Design review of an antibody Fv against bacterial pantothenate kinase

The target was a bacterial pantothenate kinase, with residues cited unprefixed: MVLPVSHKNEIDSIALGAKQLYDLKESALIVSTGTGTACVHFDGKNGNHLGGIAVGGGMLCGLGNLLFNNGDALEIDEFAEKGDKSKIDFLIGDVVNKIGNLSPEITAANFGKAVNSESATMENVAASLCNMIGEVIGTIAYLNAFLLGVDKVYFIGRTALLKNVRGGINERLQLAGIKGQYAENCEYANALGCIEN

The starting Fv, with heavy (H:) and light (L:) chains each numbered sequentially, was: VH: EVQLQQSGAELVKPGASVKLSCTASGFSITHHYMHWVKQRPEQGLEWIGRINAAYGTTKYDPKFQGKATITADTSSNAAYLQLSSLTSEDTAVYFCAREHFFELYWGQGTLVTVSS VL: DIVLTQSPASLAVSLGQRATISCRASESLRFLADNLLHWYQQKPGQPPKLLIYRASFLESGIPTRFSGSGSRTDFTLTINPVEADDVATYYCQQSLSVPYAFGGGTKLEIK

Structure prediction before any mutation:
């Protein structure tokens, strides 16, 4: 198992970069989205690593290469915009007789419909893949937000800027009542942090 | 703008080797398979092989194993085709192509002429 | 190895008429819900140009008089109406498995 493990200098750079980008003055949750995903608690002074997952831009590019012969994250994200994840995923509306108070568009099982390949076009698969990565990131983000008692998550890194990944992130955050912050230039926040030190 | 710029025409002697280049701009060769295709005068298209430039791994049509060697240089964003032990059967235009979602997009081609 | 059999080898069509070109694969070209069969146009002295991808999708900038159809093993390129600019050789190509294969080509002429 390969986890995105950040060195101390990287954690400090994440915290300082996000502090500058978002003008953080107190306790905050930062989620750095690159090849993998790292969660950092800014405690008002220092960054503390909360852990991470090996899900992010690296998975998107690797699976894109295997499924589409294309490892370019931006091209995959653009391709995903042409697709419909509901053709690949089981949604709540597909699996219950009555929706109750849950939206029928909420994902119940990623790739659940892919067992029947009738609708598994490359565009639809790309849409489901981007969304799945986003949902995983969004889930780990809101769980850490709950642990810290915060209602906002501050994103940095390139993966969170991918439209169809961010859509999945926000879908999960909204279910939890958590706000995601995606400031301009959040893909450059690590560089800002290195300069500050 | 995506472009593939191939090296100029080659006139070579039988038994020699030649190395052709294909320089990419507008994309990284580490994200797309790069292919080489042969076309003899008045003939159809023959797939030679491809390279995954990120890992340096190659696949060849068996007809070209031992004849063709595909390499890449990620720092110059270029793919190469080396042809060895040249004969008159190697006189052809050689195309490079990038693969985008299983589809090929072609360079302008390089003529190799093998004559004594 | 997948073999593509393209027919006819040569086709002469009057301006304004329909041209039909066939490509048959030795095995199914289906990958997921797509068919990995592409059509290229090549004019003398030029590289091939993509016309139709995944059997039926028109490449950006290609006139709508070009269309593709078929699935699995049997594919068709249709040019309707044929114009003078369409004089070229047409190739089908499979990208399902290495080695990639091209059809033998169909030379289109105006009669």
């Amino acid at each position: 198992m390969v986890l995105p493990v950040s060195h101390k200098n990287e954690i400090d750079s994440i915290a300082l970069g996000a502090k500058q980008l978002y003008d953080l003055k107190e306790s905050a949750l930062i989620v750095s989205t690159g090849t993998g995903t790292a969660c950092v608690h800014f405690d008002g002074k220092n960054g503390n690593h909360l852990g991470g997952i090996a899900v992010g831009g690296g998975m998107l590019c690797g699976l894109g290469n295997l499924l589409f012969n294309n490892g370019d994250a931006l091209e995959i994200d653009e391709f995903a915009e042409k697709g419909d994840k509901s053709k690949i995923d089981f949604l709540i509306g597909d699996v219950v007789n009555k929706i109750g108070n849950l939206s029928p568009e909420i994902t119940a099982a990623n790739f659940g419909k892919a067992v029947n390949s009738e609708s598994a076009t490359m565009e639809n698969v790309a849409a489901s893949l981007c969304n799945m990565i986003g949902e995983v990131i969004g889930t780990i983000a809101y769980l850490n937000a709950f642990l810290l008692g915060v209602d906002k998550v501050y994103f940095i890194g390139r993966t969170a800027l991918l439209k169809n990944v961010r859509g999945g992130i926000n879908e999960r955050l909204q279910l939890a009542g958590i706000k995601g912050q995606y400031a301009e230039n959040c893909e450059y926040a690590n560089a800002l942090g290195c300069i500050e030190n | 703008e995506v472009q593939l710029q191939q090296s100029g025409a080659e006139l070579v002697k039988p038994g020699a080797s030649v190395k052709l280049s294909c320089t990419a701009s507008g994309f990284s060769i580490t994200h797309h398979y790069m292919h080489w295709v042969k076309q003899r005068p008045e003939q159809g298209l023959e797939w030679i092989g491809r390279i995954n430039a990120a890992y340096g791994t190659t696949k060849y049509d068996p007809k070209f194993q031992g004849k063709a060697t595909i390499t890449a240089d990620t720092s110059s964003n270029a793919a190469y085709l080396q042809l060895s032990s040249l004969t008159s059967e190697d006189t052809a235009v050689y195309f490079c192509a990038r693969e985008h979602f299983f589809e090929l997009y072609w360079g302008q081609g390089t003529l190799v002429t093998v004559s004594s | 190895d997948i073999v593509l059999t393209q027919s006819p080898a040569s086709l002469a069509v009057s301006l304004g008429q329909r041209a039909t070109i066939s490509c048959r694969a030795s095995e199914s070209l289906r990958f997921l819900a797509d068919n990995l069969l592409h059509w290229y146009q090549q004019k003398p002295g030029q590289p091939p140009k993509l016309l139709i991808y995944r059997a039926s999708f028109l490449e950006s900038g290609i006139p709508t008089r070009f269309s593709g159809s078929g699935s699995r093993t049997d594919f068709t390129l249709t040019i309707n109406p044929v114009e003078a600019d369409d004089v070229a050789t047409y190739y089908c190509q499979q990208s399902l498995s290495v080695p990639y294969a091209f059809g033998g080509g169909t030379k289109l002429e105006i009669k």

All structures and binding effects described here were computed, not measured.

The first design carried H:p.Phe101Ile/L:p.Arg54Lys, and its affinity was predicted to fall below that of the starting Fv, the initial incumbent. H:Phe101 in CDR-H3 had rested against target Phe68, Asn70, Glu75 and Phe79, while L:Arg54 in CDR-L2 lay on Met122 and formed a salt bridge with Glu123. The variant could not be placed reliably. Losing the aromatic ring or the broad guanidinium group could each have been responsible.

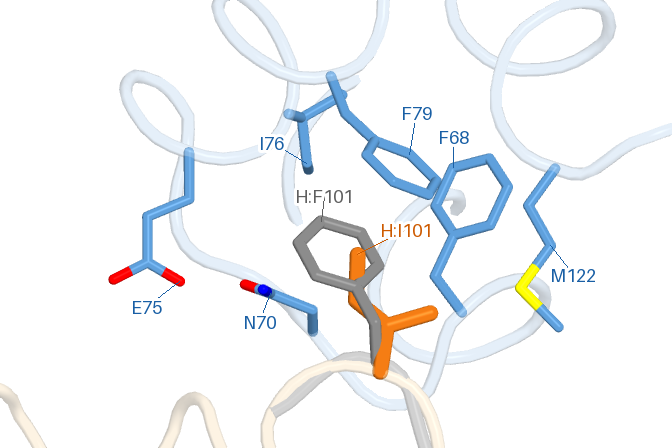
H:p.Phe101Ile near target Phe68, Glu75 and Phe79, with the old side chain gray, the new one orange and target residues blue. Throughout, dashed lines are the polar contacts of just the one model drawn; some don't hold up in repeat predictions, and the text doesn't count them.

In the H:p.His100Asn variant, the modelled interaction was weakened. This CDR-H3 histidine had hydrogen-bonded to target Glu75. Asparagine can also donate hydrogen bonds but is shorter and has no ring; without a dependable pose, it was unclear which difference mattered.

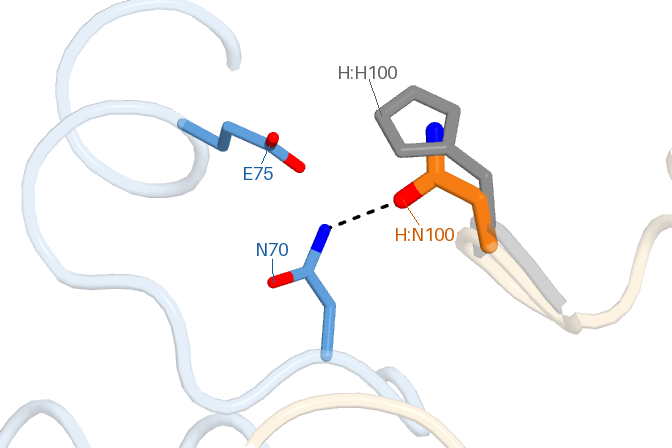
H:p.His100Asn beside target Asn70 and Glu75.

The binder with L:p.Arg30Tyr was predicted to underperform the incumbent. The arginine, in CDR-L1, had only grazed target Glu118, and the variant's placement was uncertain. A positive charge near that carboxylate may have been worth more than the light contact suggested.

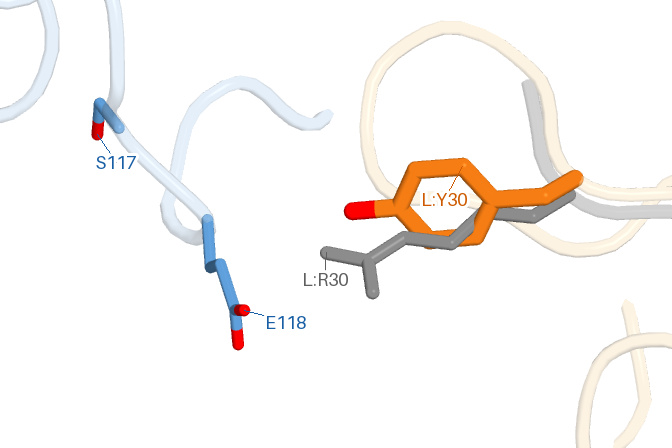
L:p.Arg30Tyr beside target Ser117 and Glu118.

When H:p.Arg50Gln was introduced, computed binding improved, and this design became the incumbent. The CDR-H2 arginine had brushed target Asn69, whereas the smaller, neutral glutamine made no lasting contact. The contacts did not explain the gain.

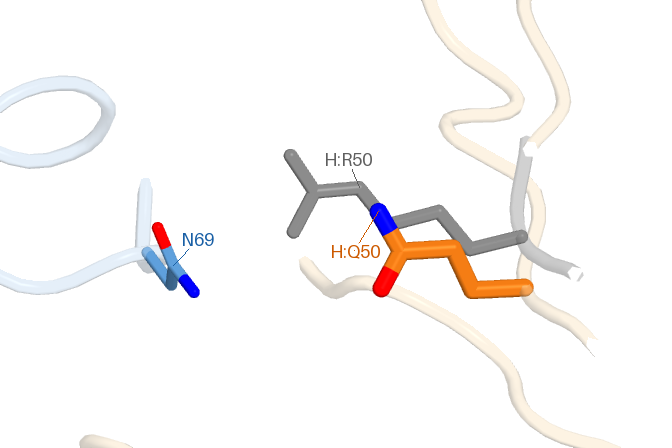
H:p.Arg50Gln near target Asn69.

With H:p.Glu99Leu added, affinity was expected to fall. The CDR-H3 glutamate had both lain against and hydrogen-bonded to target Asn69. No trustworthy pose emerged, but leucine's side chain cannot hydrogen-bond, which suggested that this target amide needed a polar partner.

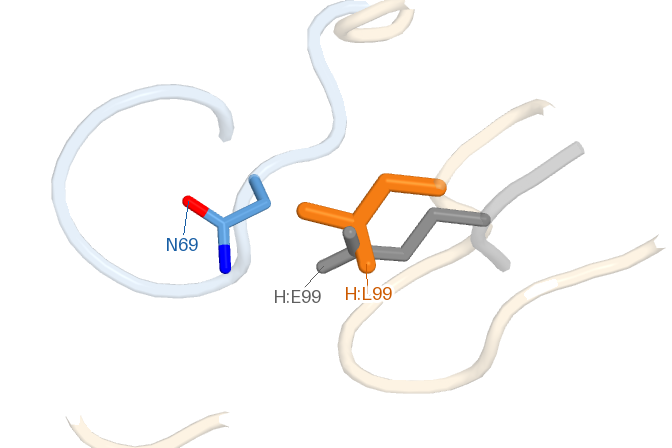
H:p.Glu99Leu beside target Asn69.

In the H:p.Phe101Tyr/L:p.Leu32Glu variant, the predicted interaction was greatly weakened. H:Phe101 had nestled among target Phe68, Asn70, Glu75, Ile76 and Phe79, and L:Leu32 in CDR-L1 had skimmed Ala120 and Val125. Both swaps brought polar groups to largely nonpolar surfaces, a plausible cost, but the pose was unresolved and neither could be singled out.

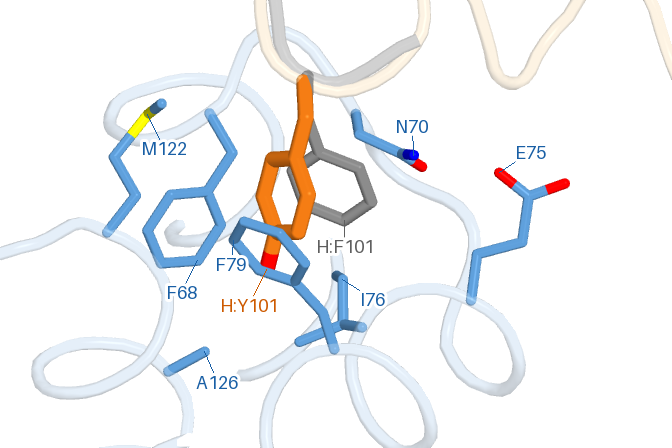
H:p.Phe101Tyr, laid onto the earlier design's pose, near target Phe68, Ile76 and Phe79.

The binder with L:p.Leu32Phe/L:p.Asp34Glu fell far short of the incumbent in predicted affinity. Near the lightly engaged leucine, L:Asp34 had contacted target Thr121 and hydrogen-bonded to the Met122 backbone, despite the like charge of nearby Glu123. The variant had no credible placement. Both swaps enlarged CDR-L1 side chains, so crowding or a displaced hydrogen bond was possible.

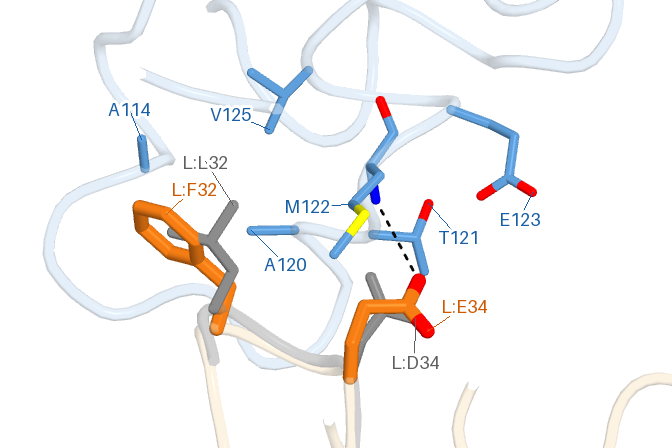
L:p.Leu32Phe/L:p.Asp34Glu near target Ala120, Thr121, Met122, Glu123 and Val125.

When H:p.Phe102Trp was introduced, modelled binding declined. The CDR-H3 phenylalanine had fitted against target Leu67, Phe68, Asn69 and Met122. The larger indole may have suited that space less well, although no firm pose was available to show it.

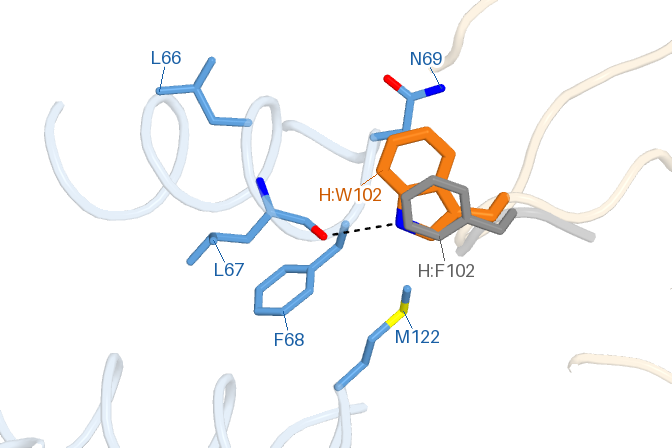
H:p.Phe102Trp near target Leu67, Phe68, Asn69 and Met122.

With H:p.His32Met/L:p.Asp34Ile, affinity was expected to drop steeply. H:His32 in CDR-H1 had hydrogen-bonded to target Glu75, and L:Asp34 to the Met122 backbone. The variant's position was indeterminate, but both replacements were nonpolar. Removing the negative charge near Glu123 apparently did not offset whatever the pair of swaps cost.

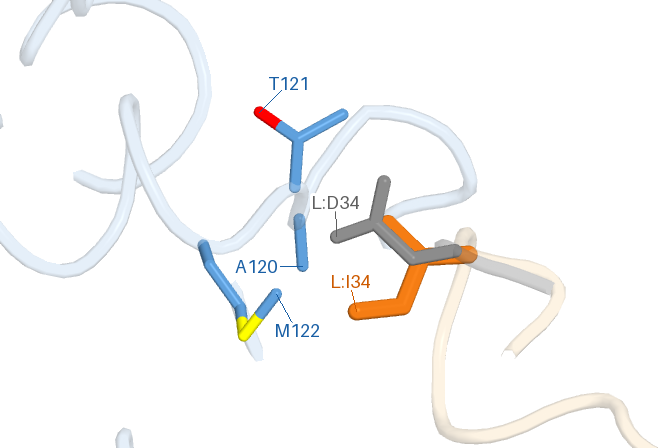
L:p.Asp34Ile, laid onto the earlier design's pose, near target Ala120, Thr121 and Met122.

In the H:p.Phe101Leu variant, the computed interaction was much weaker, and no reliable pose was found. This swap stood alone, so the loss belonged to H:101. Leucine kept the hydrophobic character, implying that the patch around target Phe68, Ile76 and Phe79 also favored a flat aromatic ring.

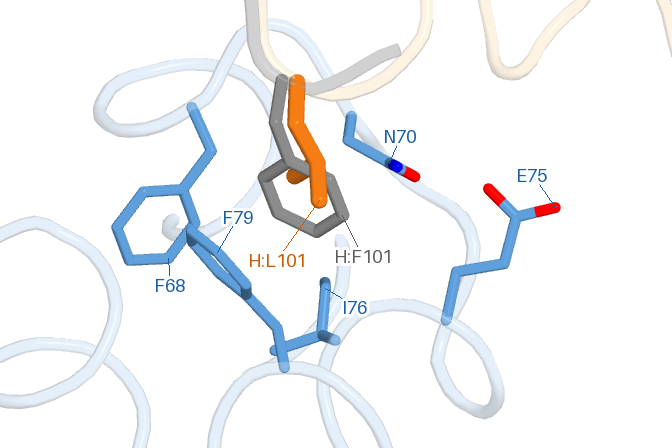
H:p.Phe101Leu near target Phe68, Ile76 and Phe79.

The binder with H:p.Phe102Trp/L:p.Arg30Leu was predicted to bind less well than the incumbent. Tryptophan kept the contacts with target Phe68, Asn69 and Met122 but lost Leu67. L:Arg30, which formed a salt bridge with Glu118 in this incumbent, gave way to a leucine with no consistent contact. The tryptophan had already been unfavorable alone, so the cost of losing the bridge remained uncertain.

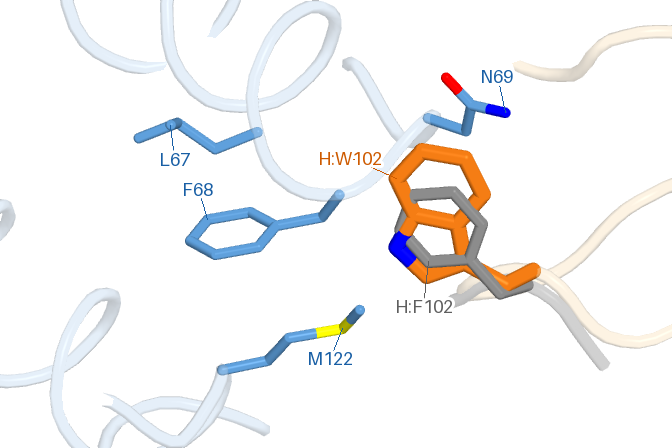
H:p.Phe102Trp near target Leu67, Phe68, Asn69 and Met122.

When L:p.Phe31His was introduced, predicted binding improved greatly, making this the new incumbent. The CDR-L1 phenylalanine had scarcely reached target Leu67. Histidine hydrogen-bonded to the Leu67 backbone and settled against Met122, although L:Ala33 lost contact with Ser119. The likely advantage was a ring that could both cover a nonpolar side chain and satisfy a polar backbone group.

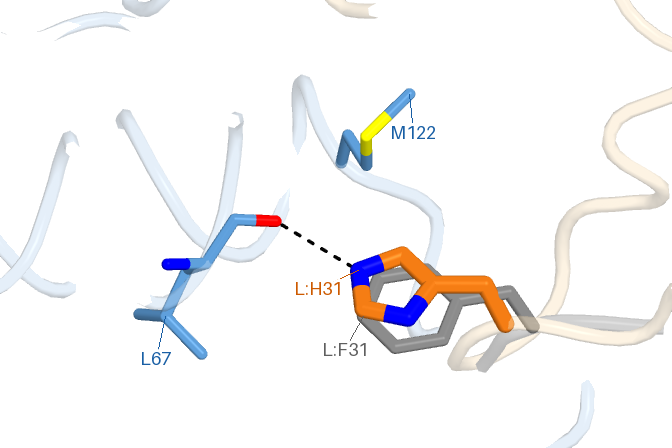
L:p.Phe31His beside target Leu67 and Met122.

With H:p.Ser28Leu, affinity was expected to hold about steady, and the incumbent stayed. Neither residue at this CDR-H1 position engaged the target consistently. H:His31 stopped resting on Gly71, with no evident cost.

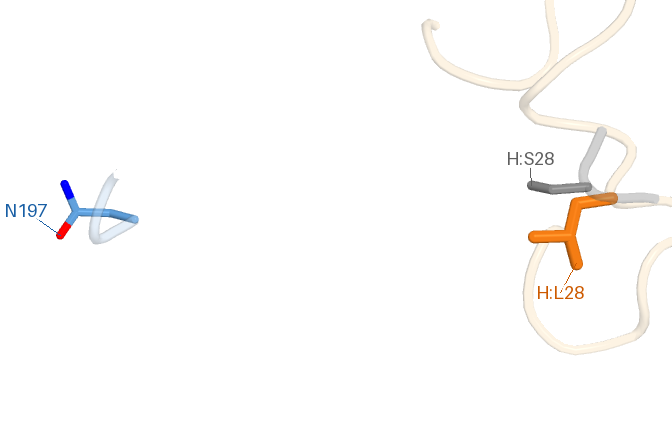
H:p.Ser28Leu with target Asn197.

In the H:p.His31Lys/H:p.His100Tyr variant, the modelled interaction was strengthened, and both swaps were carried forward. H:His31 in CDR-H1 had touched and hydrogen-bonded to target Gly71 and Asp72; lysine gave up Gly71 but formed a salt bridge with Asp72. H:Tyr100 lost the histidine's hydrogen bond to Glu75 and only brushed that residue and Asn70. Elsewhere, H:His32 came to rest on Glu75 and L:Leu32 on Val125, while L:Asp34 ceased packing against Met122. The salt bridge was a plausible contributor, but neither swap was tested alone.

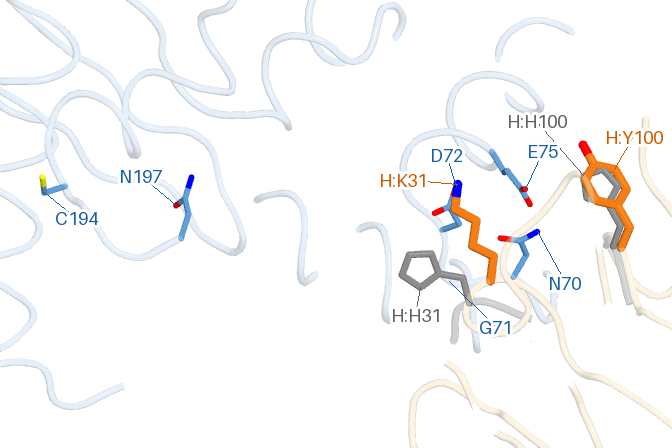
H:p.His31Lys/H:p.His100Tyr near target Asn70, Gly71, Asp72 and Glu75.

The binder with L:p.His31Phe was predicted to trail the incumbent badly. The restored phenylalanine lay against target Leu67 but lost the backbone hydrogen bond and the Met122 contact. L:Leu32 also disengaged from Met122 and Val125, and L:Tyr100 in CDR-L3 lost its hydrogen bond to Asn69. The reversal confirmed the preference for histidine and suggested that it helped seat the light chain.

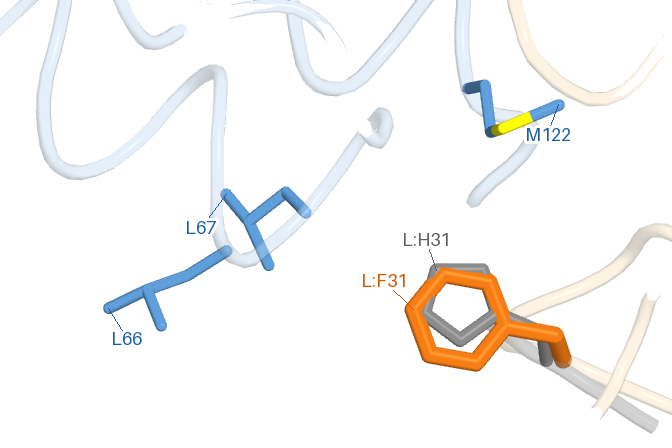
L:p.His31Phe near target Leu66, Leu67 and Met122.

When H:p.Phe101Asp was introduced, computed binding declined sharply. Aspartate hydrogen-bonded to target Asn70 but gave up the ring's contacts with Phe68, Glu75 and Phe79. H:Arg98 gained a salt bridge with Glu75, while H:His32 no longer packed against that residue. The new polar contacts apparently could not replace the aromatic packing, and a carboxylate near Glu75 may have added repulsion.

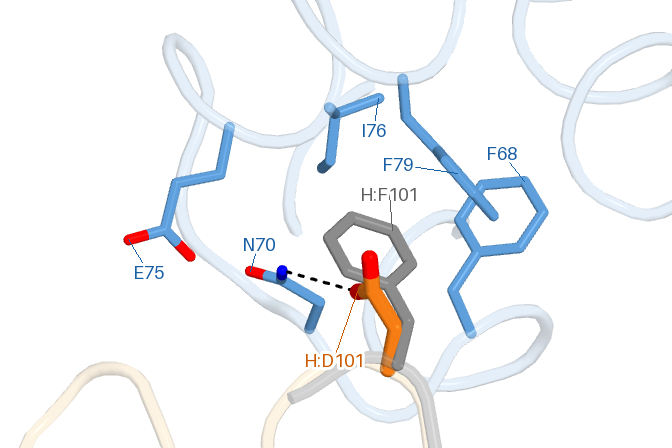
H:p.Phe101Asp near target Phe68, Asn70, Glu75 and Phe79.

With H:p.Tyr100Asn, affinity was expected to fall. Asparagine formed a hydrogen bond to target Asn70, which tyrosine had merely skirted. However, H:His32 lost its packing on Glu75, L:Leu32 its contact with Val125, and L:Tyr100 its hydrogen bond to Asn69. Asparagine had now fared worse than both histidine and tyrosine, hinting that a ring at H:100 supported the surrounding interface.

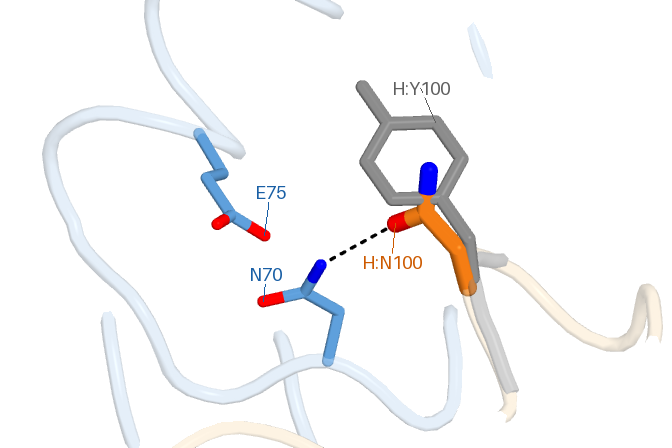
H:p.Tyr100Asn beside target Asn70 and Glu75.

The best design overall carried H:p.His31Lys/H:p.Arg50Gln/H:p.His100Tyr/L:p.Phe31His. It had a confidently modelled interface and was predicted to bind far better than the starting Fv.

Its sequence was: VH: EVQLQQSGAELVKPGASVKLSCTASGFSITKHYMHWVKQRPEQGLEWIGQINAAYGTTKYDPKFQGKATITADTSSNAAYLQLSSLTSEDTAVYFCAREYFFELYWGQGTLVTVSS VL: DIVLTQSPASLAVSLGQRATISCRASESLRHLADNLLHWYQQKPGQPPKLLIYRASFLESGIPTRFSGSGSRTDFTLTINPVEADDVATYYCQQSLSVPYAFGGGTKLEIK

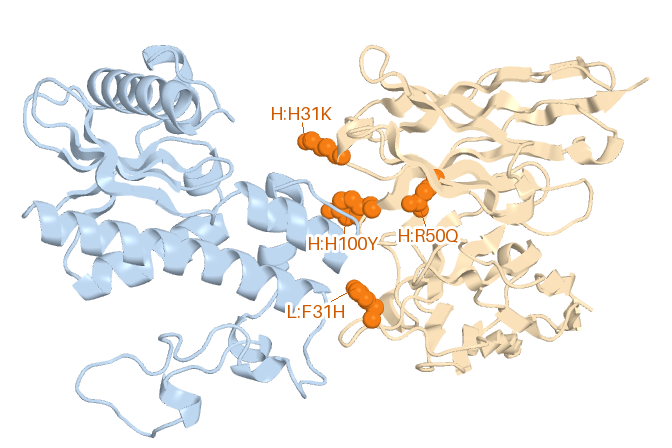
The final complex, with the target pale blue, the binder pale orange and side chains that differ from the start shown as orange spheres.

The predictions favored two phenylalanines at the center of the interface: H:Phe101 against target Phe68 and Phe79, and H:Phe102 against Leu67, Phe68 and Met122. Around them, they favored well-placed polar groups, most clearly L:His31 at the Leu67 backbone and H:Glu99 at Asn69, which H:Tyr33 and L:Tyr100 also engaged. Glutamine was preferred to arginine at H:50, and a ring to asparagine at H:100.

The best model also paired target acids with H:Lys31 (Asp72), H:His32 (Glu75) and L:Arg54 (Glu123). In CDR-L1, L:Leu32 covered Met122 and Val125, while L:Ala33 and L:Asp34 hydrogen-bonded to the backbone at Ala120 and Met122. These residues looked worth keeping, though none was changed in isolation.

The predictions disfavored leucine or aspartate at H:101, tryptophan at H:102, leucine at H:99, phenylalanine at L:31 and tyrosine in place of L:Arg30 near Glu118. Added hydrophobic bulk brought no predicted benefit at H:28, and a new hydrogen bond did not pay when it came at the expense of existing packing.